# Mutating a nanobody against very short patch repair endonuclease

The target was a bacterial very short patch repair endonuclease: MADTFSAEQRSEIMRRVRGRDTSAEWRLRRALWARGLRGYRIDSRRLPGRPDAAYSRWKLAIFVDGCFWHGCPDHCRMPNSNRAYWEAKIGRNIARDRRTDAELASMGWRVLRIWEHEVKADPAAAAMKAERALRRQKAILHSK

The starting nanobody, numbered sequentially along its chain, was: EVQLVESGGGLVQAGGSLRLSCVASGIDISSSLLAWYRQPPGNERDWVATIIGPLAFYADSVKGRFTVSRDNAKNTLYLQMNSLEPEDTATYYCWDRDNGIWGQGTLVTVSS

Computed backbone of the complex, before any changes:
């Protein structure tokens, strides 16, 4: 029943979602693919924090962090009113991110976090960061 | 190549103070996000502190006792640890967000 329309409906949705090219996660994935950095999983529900891309063979987890809620130095601008409230909210997100980083590290994963603004400004440069991280992981695992 | 080298660890009595350093190379610390973590013996690595622009954030267990800071001229991140407790005994690690890189760690032992 739903399957009858899913392929054509998904085609139409993807055409209209070209405006979702503004999604930093989608832009990063496209740049990874274009660079030949394939084999990542986006269905990473088994990993802490649900990485936006995960290379299981090389144990590299990639997150695209929204600038405001994750404390980007350039774009995390606190509202003037009720500053203590906003600092506490952002602080809780930072604490959660850091717990996720530690948990992944204990599982042997490298964590690479890329700011949303970096991906939007230059997706190819963001993918180059991922490529350098992958090269390090490949070197570590091949030397074993 | 990005490297992080921690130092300043050692043996200290409970109630004492210690200052850890993380010297960075291959990155400009003024534009980087760095954090301190610690790994108590036989336990998992825990987050301690993060510095973001002018703001600092701390785990509840160290808030009010530890202060993270940086010296851009020396490309060095610091962790000032005061009122140390035996539970603070751990290997302390510096972590670089942009590259996902850890230092080798410096051991802090707090004796009762």
């Amino acid at each position: 029943m739903a399957d009858t329309f899913s392929a054509e409906q998904r085609s139409e949705i993807m055409r209209r979602v070209r405006g979702r090219d503004t999604s930093a996660e989608w832009r990063l994935r496209r740049a990874l693919w274009a660079r030949g950095l394939r084999g990542y999983r986006i269905d990473s529900r088994r990993l802490p924090g649900r990485p936006d891309a995960a290379y299981s063979r090389w144990k590299l987890a990639i997150f695209v962090d929204g600038c405001f809620w994750h404390g980007c130095p350039d774009h995390c601008r606190m509202p003037n009113s009720n500053r203590a409230y906003w600092e506490a909210k952002i602080g809780r997100n930072i604490a959660r991110d850091r717990r996720t980083d530690a948990e992944l590290a204990s599982m042997g994963w490298r964590v690479l976090r890329i700011w949303e603004h970096e991906v939007k400004a230059d997706p190819a440069a963001a993918a180059m960061k991922a490529e350098r991280a992958l090269r390090r992981q490949k070197a570590i695992l091949h030397s074993k | 190549e990005v490297q992080l080298v921690e130092s300043g660890g050692g043996l200290v009595q409970a109630g004492g103070s210690l200052r850890l350093s993380c010297v960075a190379s291959g990155i400009d610390i003024s534009s980087s996000l760095l954090a301190w973590y610690r790994q108590p013996p036989g336990n998992e690595r825990d987050w301690v502190a993060t510095i973001i622009g002018p703001l600092a954030f701390y785990a509840d267990s160290v808030k009010g006792r530890f202060t993270v800071s940086r010296d851009n001229a020396k490309n060095t991140l610091y962790l000032q640890m005061n009122s140390l407790e035996p539970e603070d005994t751990a290997t302390y690690y510096c972590w670089d967000r942009d590259n996902g890189i850890w230092g080798q760690g410096t051991l802090v032992t707090v004796s009762s």

All the structures and outcomes we'll discuss were computed, and none was checked by experiment.

## Asp28Thr

Let's begin in the binder's CDR1, where Asp28, which had no steady contact with the target, became threonine. This variant was predicted to bind better and became the working design. Thr28 made no steady contact either, so the contacts don't explain the gain.

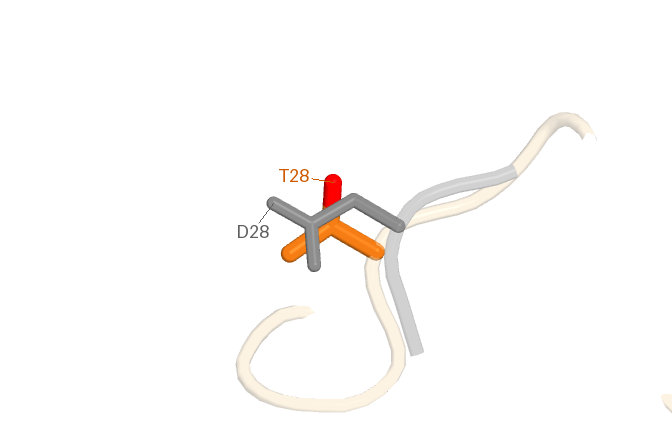
Asp28Thr, with the old side chain gray and the new one orange; target residues, blue in other close-ups, are too distant to appear. Only one of the repeated predictions is pictured each time, with dashes for its possible hydrogen bonds; some don't hold up in repeat predictions, and the text doesn't count them.

## Pro54Arg

Over in CDR2, Pro54 also lacked a lasting partner on the target, and it was changed to arginine. The modelled interaction stayed about the same. Arg54 found no partner, which probably explains why so different a side chain mattered so little. The working design kept proline.

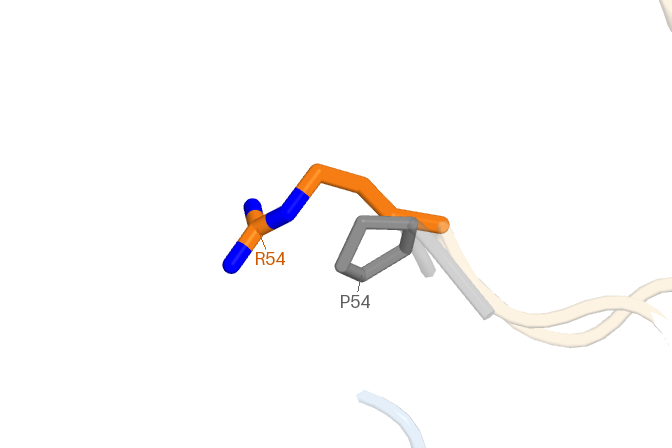
Pro54Arg, with no target residue near enough to draw.

## Gly100Ile

Now to CDR3, where the backbone of Gly100 formed a hydrogen bond to target Arg110. With isoleucine there, the nanobody was predicted to bind worse, and glycine stayed. The variant could not be placed reliably on the target. Glycine allows close approaches and unusual backbone angles, and a branched side chain may have interfered with either.

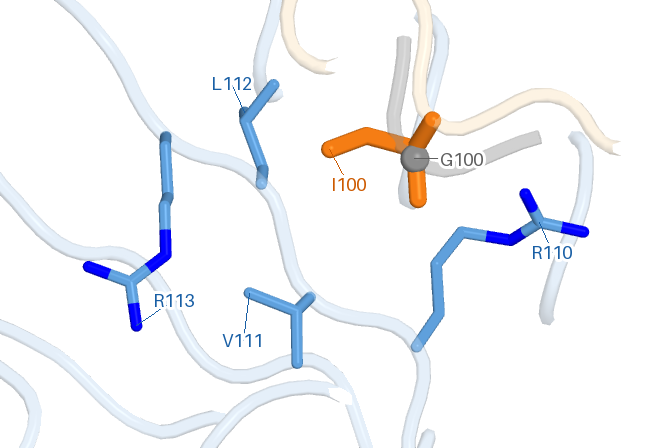
Gly100Ile beside target Arg110, Val111, Leu112 and Arg113.

## Arg97Ile

In the same loop, isoleucine replaced Arg97. On the target, this arginine formed a salt bridge with Asp65, hydrogen-bonded to the Arg113 backbone and lay against Arg113 and Trp115, although it also sat near the like charge of Arg98.

The modelled interaction got far weaker, with no dependable binding orientation, and the mutation was dropped. Arginine's polar contacts probably outweighed any repulsion.

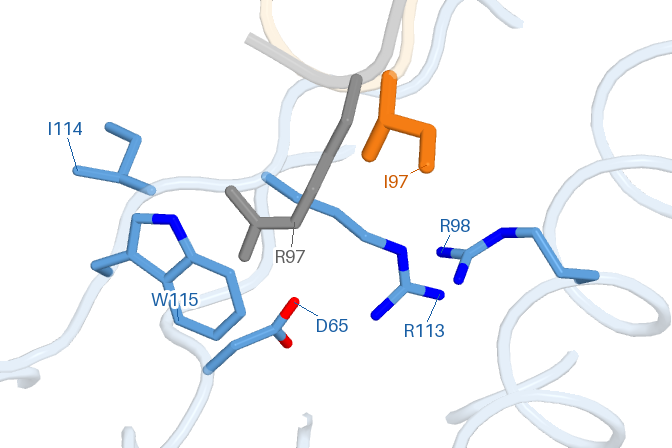
Arg97Ile among target Asp65, Arg98, Arg113 and Trp115.

## Gly100Tyr

Back at binder Gly100, with its backbone bond to target Arg110, the next substitute was tyrosine. Predicted binding was much worse, and the complex had no trustworthy geometry. A large ring may simply not have fitted where the loop met the target's strand. Glycine remained.

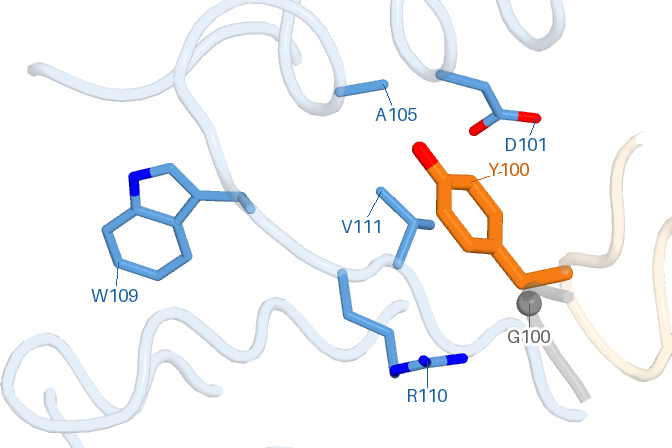
Gly100Tyr with target Asp101, Ala105, Trp109, Arg110 and Val111.

## Asp98Pro

Asp98 of CDR3, which only grazed target Leu112 and Trp115, became proline. The result was a far weaker modelled interaction, and the variant was set aside without a clear picture of its contacts. Proline restricts the backbone and removes its amide hydrogen, so it may have distorted the loop right beside binder Arg97.

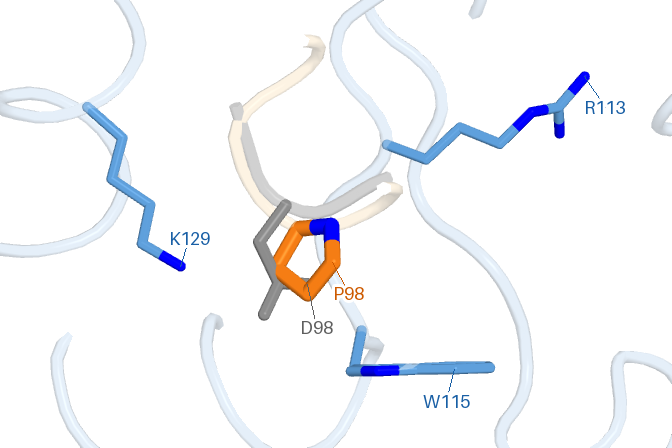
Asp98Pro near target Arg113, Trp115 and Lys129.

## Asp98Thr

What about threonine at that same lightly touching aspartate? This variant was also predicted to bind much worse, with an uncertain placement, so Asp98 stayed. Proline's peculiar backbone therefore could not account for both losses. Perhaps the negative charge mattered, given that target Lys129 was nearby.

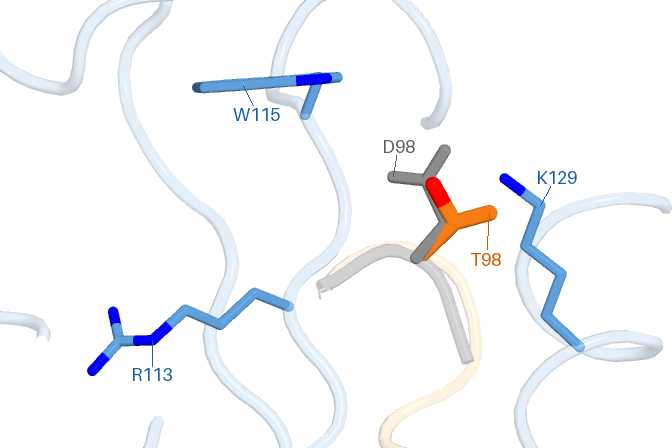
Asp98Thr near target Arg113, Trp115 and Lys129.

## Arg97Met

Next, long and flexible methionine replaced binder Arg97, the partner of target Asp65, Arg113 and Trp115. The modelled interaction weakened sharply, no convincing arrangement emerged, and arginine was retained. Methionine can mimic arginine's nonpolar stem but not its charged tip, which suggests that the tip was the important part.

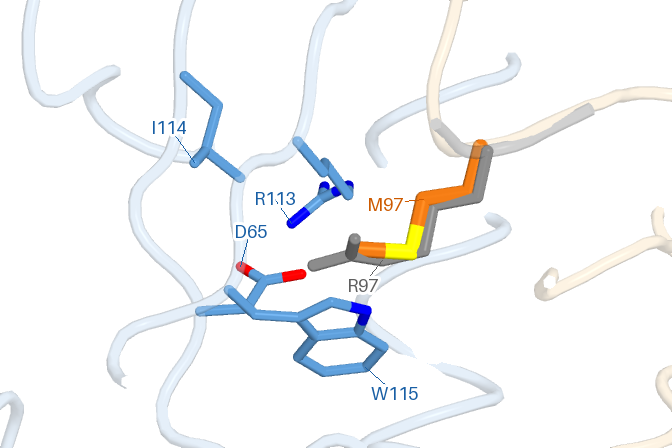
Arg97Met with target Asp65, Arg113, Ile114 and Trp115.

## Leu33Phe/Asp98Glu

Here two mutations came together. Leu33 in CDR1, which rested on target Trp115, became phenylalanine, while Asp98, brushing target Leu112 and Trp115, became glutamate. Predicted binding was essentially unchanged, and neither was carried forward.

Phe33 reached target Ile94 and Arg98 as well as Trp115. Glu98 made a salt bridge with target Lys129 but approached the like-charged Glu118. Gains and costs may have cancelled, though we can't separate the two mutations. The result was at least consistent with a preference for an acid at binder position 98.

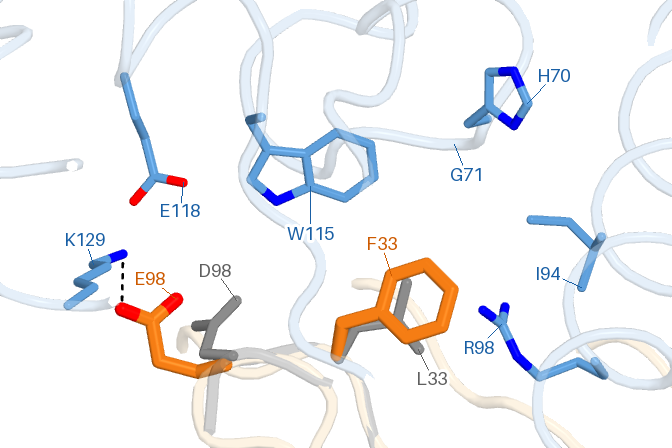
Leu33Phe/Asp98Glu with target Ile94, Arg98, Trp115, Glu118 and Lys129.

## Gly100Arg

Binder Gly100, the backbone partner of target Arg110, then became arginine. The nanobody was predicted to bind far worse, its position on the target was unresolved, and glycine stayed. Charge repulsion may have contributed, but aliphatic, aromatic and basic replacements had now all lost ground, pointing to a need for glycine's small size or flexibility.

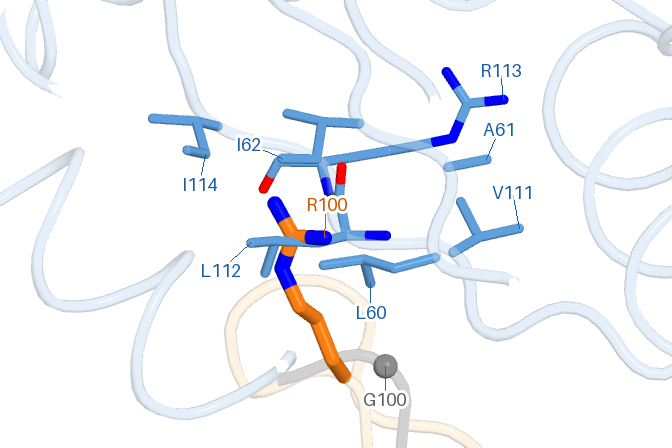
Gly100Arg laid onto the earlier design's pose, with target Leu60 to Ile62 and Val111 to Ile114.

## Phe57His

In CDR2, Phe57 lay against Ile90 and Gly91 on a target helix. Changing it to histidine made the modelled interaction weaker, so the working design was left alone. His57 touched target Ile94 instead, while binder Ile52 lost its own contact with that residue. A more polar ring probably suited this nonpolar patch less well.

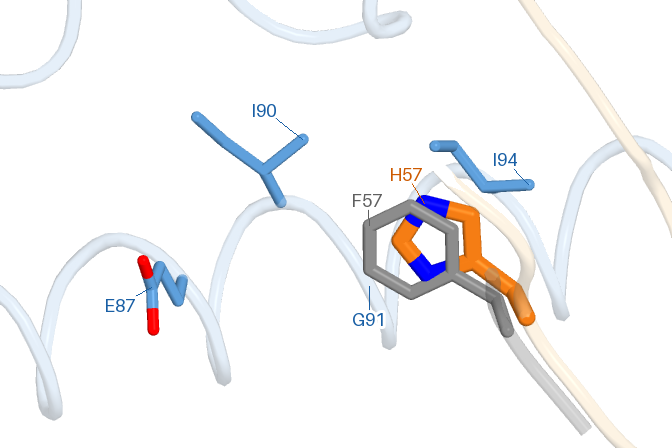
Phe57His beside target Glu87, Ile90, Gly91 and Ile94.

## Ala35Gln

Ala35, at the end of CDR1, made only glancing contact with target Arg98 and was mutated to glutamine. Predicted binding became much worse, and the variant, which had no well-defined docking, was discarded. The longer side chain may have crowded target Arg98, which nestled among the binder's aromatic residues.

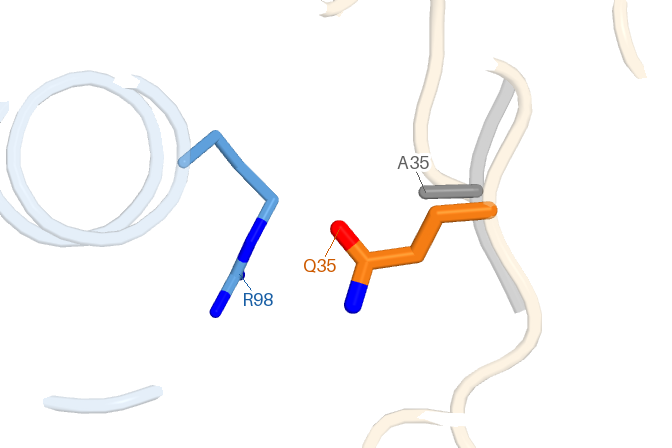
Ala35Gln next to target Arg98.

## Leu33Ala

We return to binder Leu33, which leaned on target Trp115 and this time was shortened to alanine. The modelled interaction got stronger, and Ala33 joined Thr28 in the working design. Alanine had no steady target contact, so the contacts offer no clear reason for the improvement. Leucine's packing was apparently dispensable.

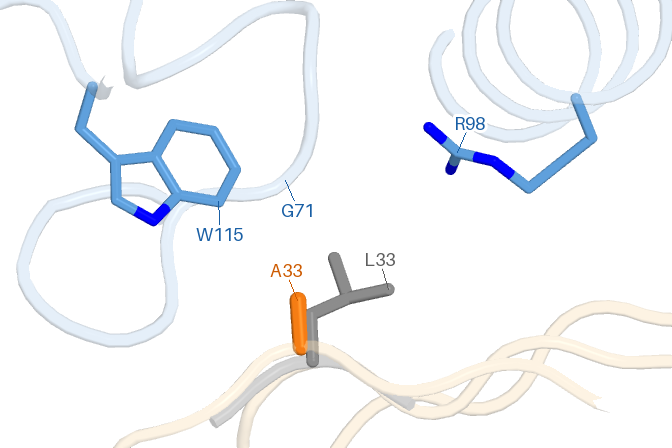
Leu33Ala with target Gly71, Arg98 and Trp115.

## Arg97Ile

Isoleucine was then tried at Arg97 of this updated nanobody, where the arginine still paired with target Asp65 and contacted Arg113 and Trp115. Once again the variant was predicted to bind far worse, gave no credible complex and was rejected. Trimming binder position 33 seemingly had not eased the dependence on arginine's polar contacts.

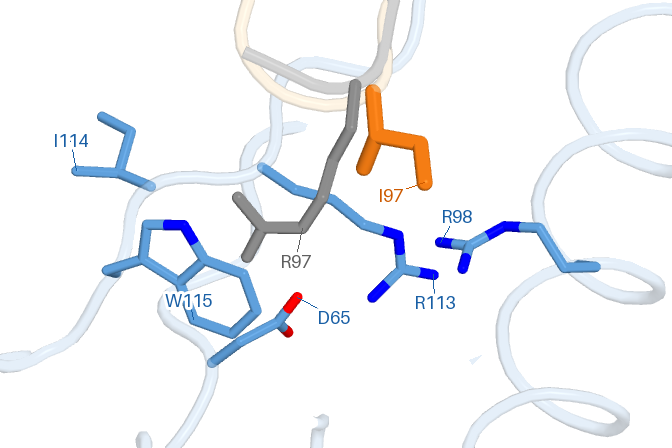
Arg97Ile laid onto the earlier design's pose, among target Asp65, Arg98, Arg113 and Trp115.

## Leu55Asp

Leu55 in CDR2, which sat against target Met78, became aspartate. This greatly weakened the modelled interaction and left the binding arrangement in doubt, so leucine was kept. A short, charged side chain is costly to strip of water and was probably a poor partner for methionine.

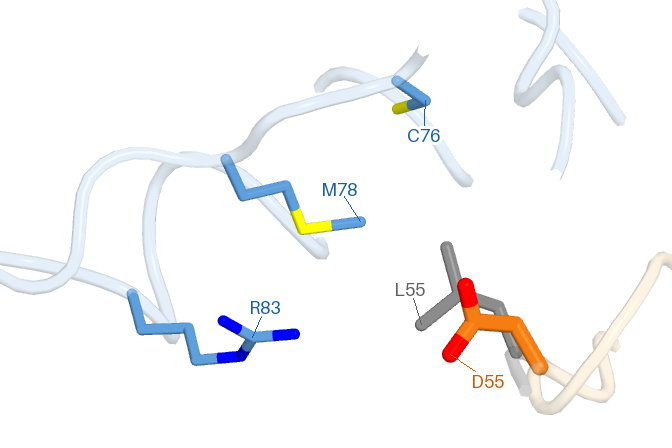
Leu55Asp near target Cys76, Met78 and Arg83.

## Ala56Thr/Phe57Val

Two CDR2 neighbours changed together. Ala56, with no steady target contact, became threonine, and Phe57, now touching target Ile90, Gly91 and Ile94, became valine. The variant was predicted to bind better, and both mutations entered the working design.

Thr56 had no lasting partner, while Val57 retained target Gly91 and Ile94. Elsewhere, binder Glu44 gained contact with target Ser106, binder Thr50 met target Arg98, and the backbone of binder Asp98 hydrogen-bonded to target Lys129. A smaller but still nonpolar residue at position 57 may have let the nanobody settle differently, though neither mutation can be credited alone.

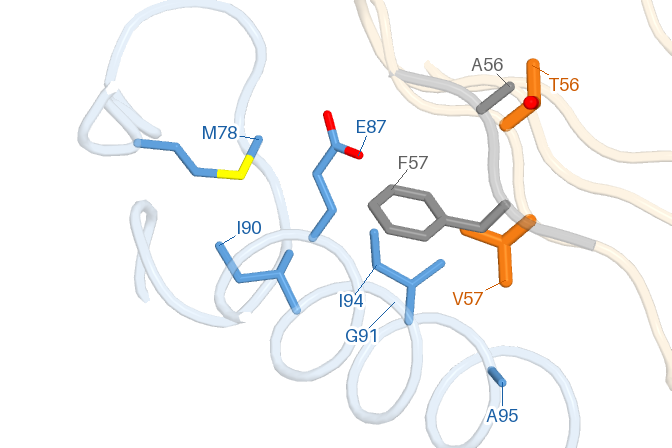
Ala56Thr/Phe57Val with target Met78, Glu87, Ile90, Gly91, Ile94 and Ala95.

## The mutations taken together

The best design overall carried Asp28Thr/Leu33Ala/Ala56Thr/Phe57Val. It was predicted to bind far better than the starting nanobody, and its interface was modelled with confidence.

Its sequence was: EVQLVESGGGLVQAGGSLRLSCVASGITISSSALAWYRQPPGNERDWVATIIGPLTVYADSVKGRFTVSRDNAKNTLYLQMNSLEPEDTATYYCWDRDNGIWGQGTLVTVSS

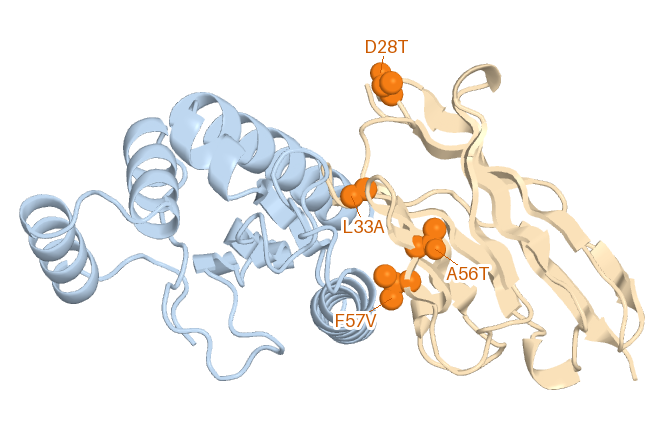
The whole final complex, with the target pale blue, the binder pale orange and the side chains that differ from the start as orange spheres.

So what did this target want? In CDR3, the predictions favored arginine at position 97, facing target Asp65 and the Arg113 backbone, and glycine at 100, bonded through its backbone to target Arg110. They probably also favored an acid at binder position 98, near target Lys129.

In CDR2, they favored nonpolar side chains: Leu55 against target Met78, and Val57, introduced alongside Thr56, against target Gly91 and Ile94. Binder Tyr37, Trp47, Thr50, Ile52 and Trp95 covered the target helix from Ile94 to Ala102, although no mutation tested them. In CDR1, small alanines at 33 and 35 fared best, and threonine was preferred at 28 for no evident reason.

The predictions argued against hydrophobic substitutes for binder Arg97, bulk at 100, glutamine at 35, proline or threonine at 98, aspartate at 55 and histidine at 57. They also cautioned against judging a position by its contacts alone, since Leu33 packed against the target yet could be trimmed, while the lightly touching Ala35 and Asp98 were among the most sensitive residues tested.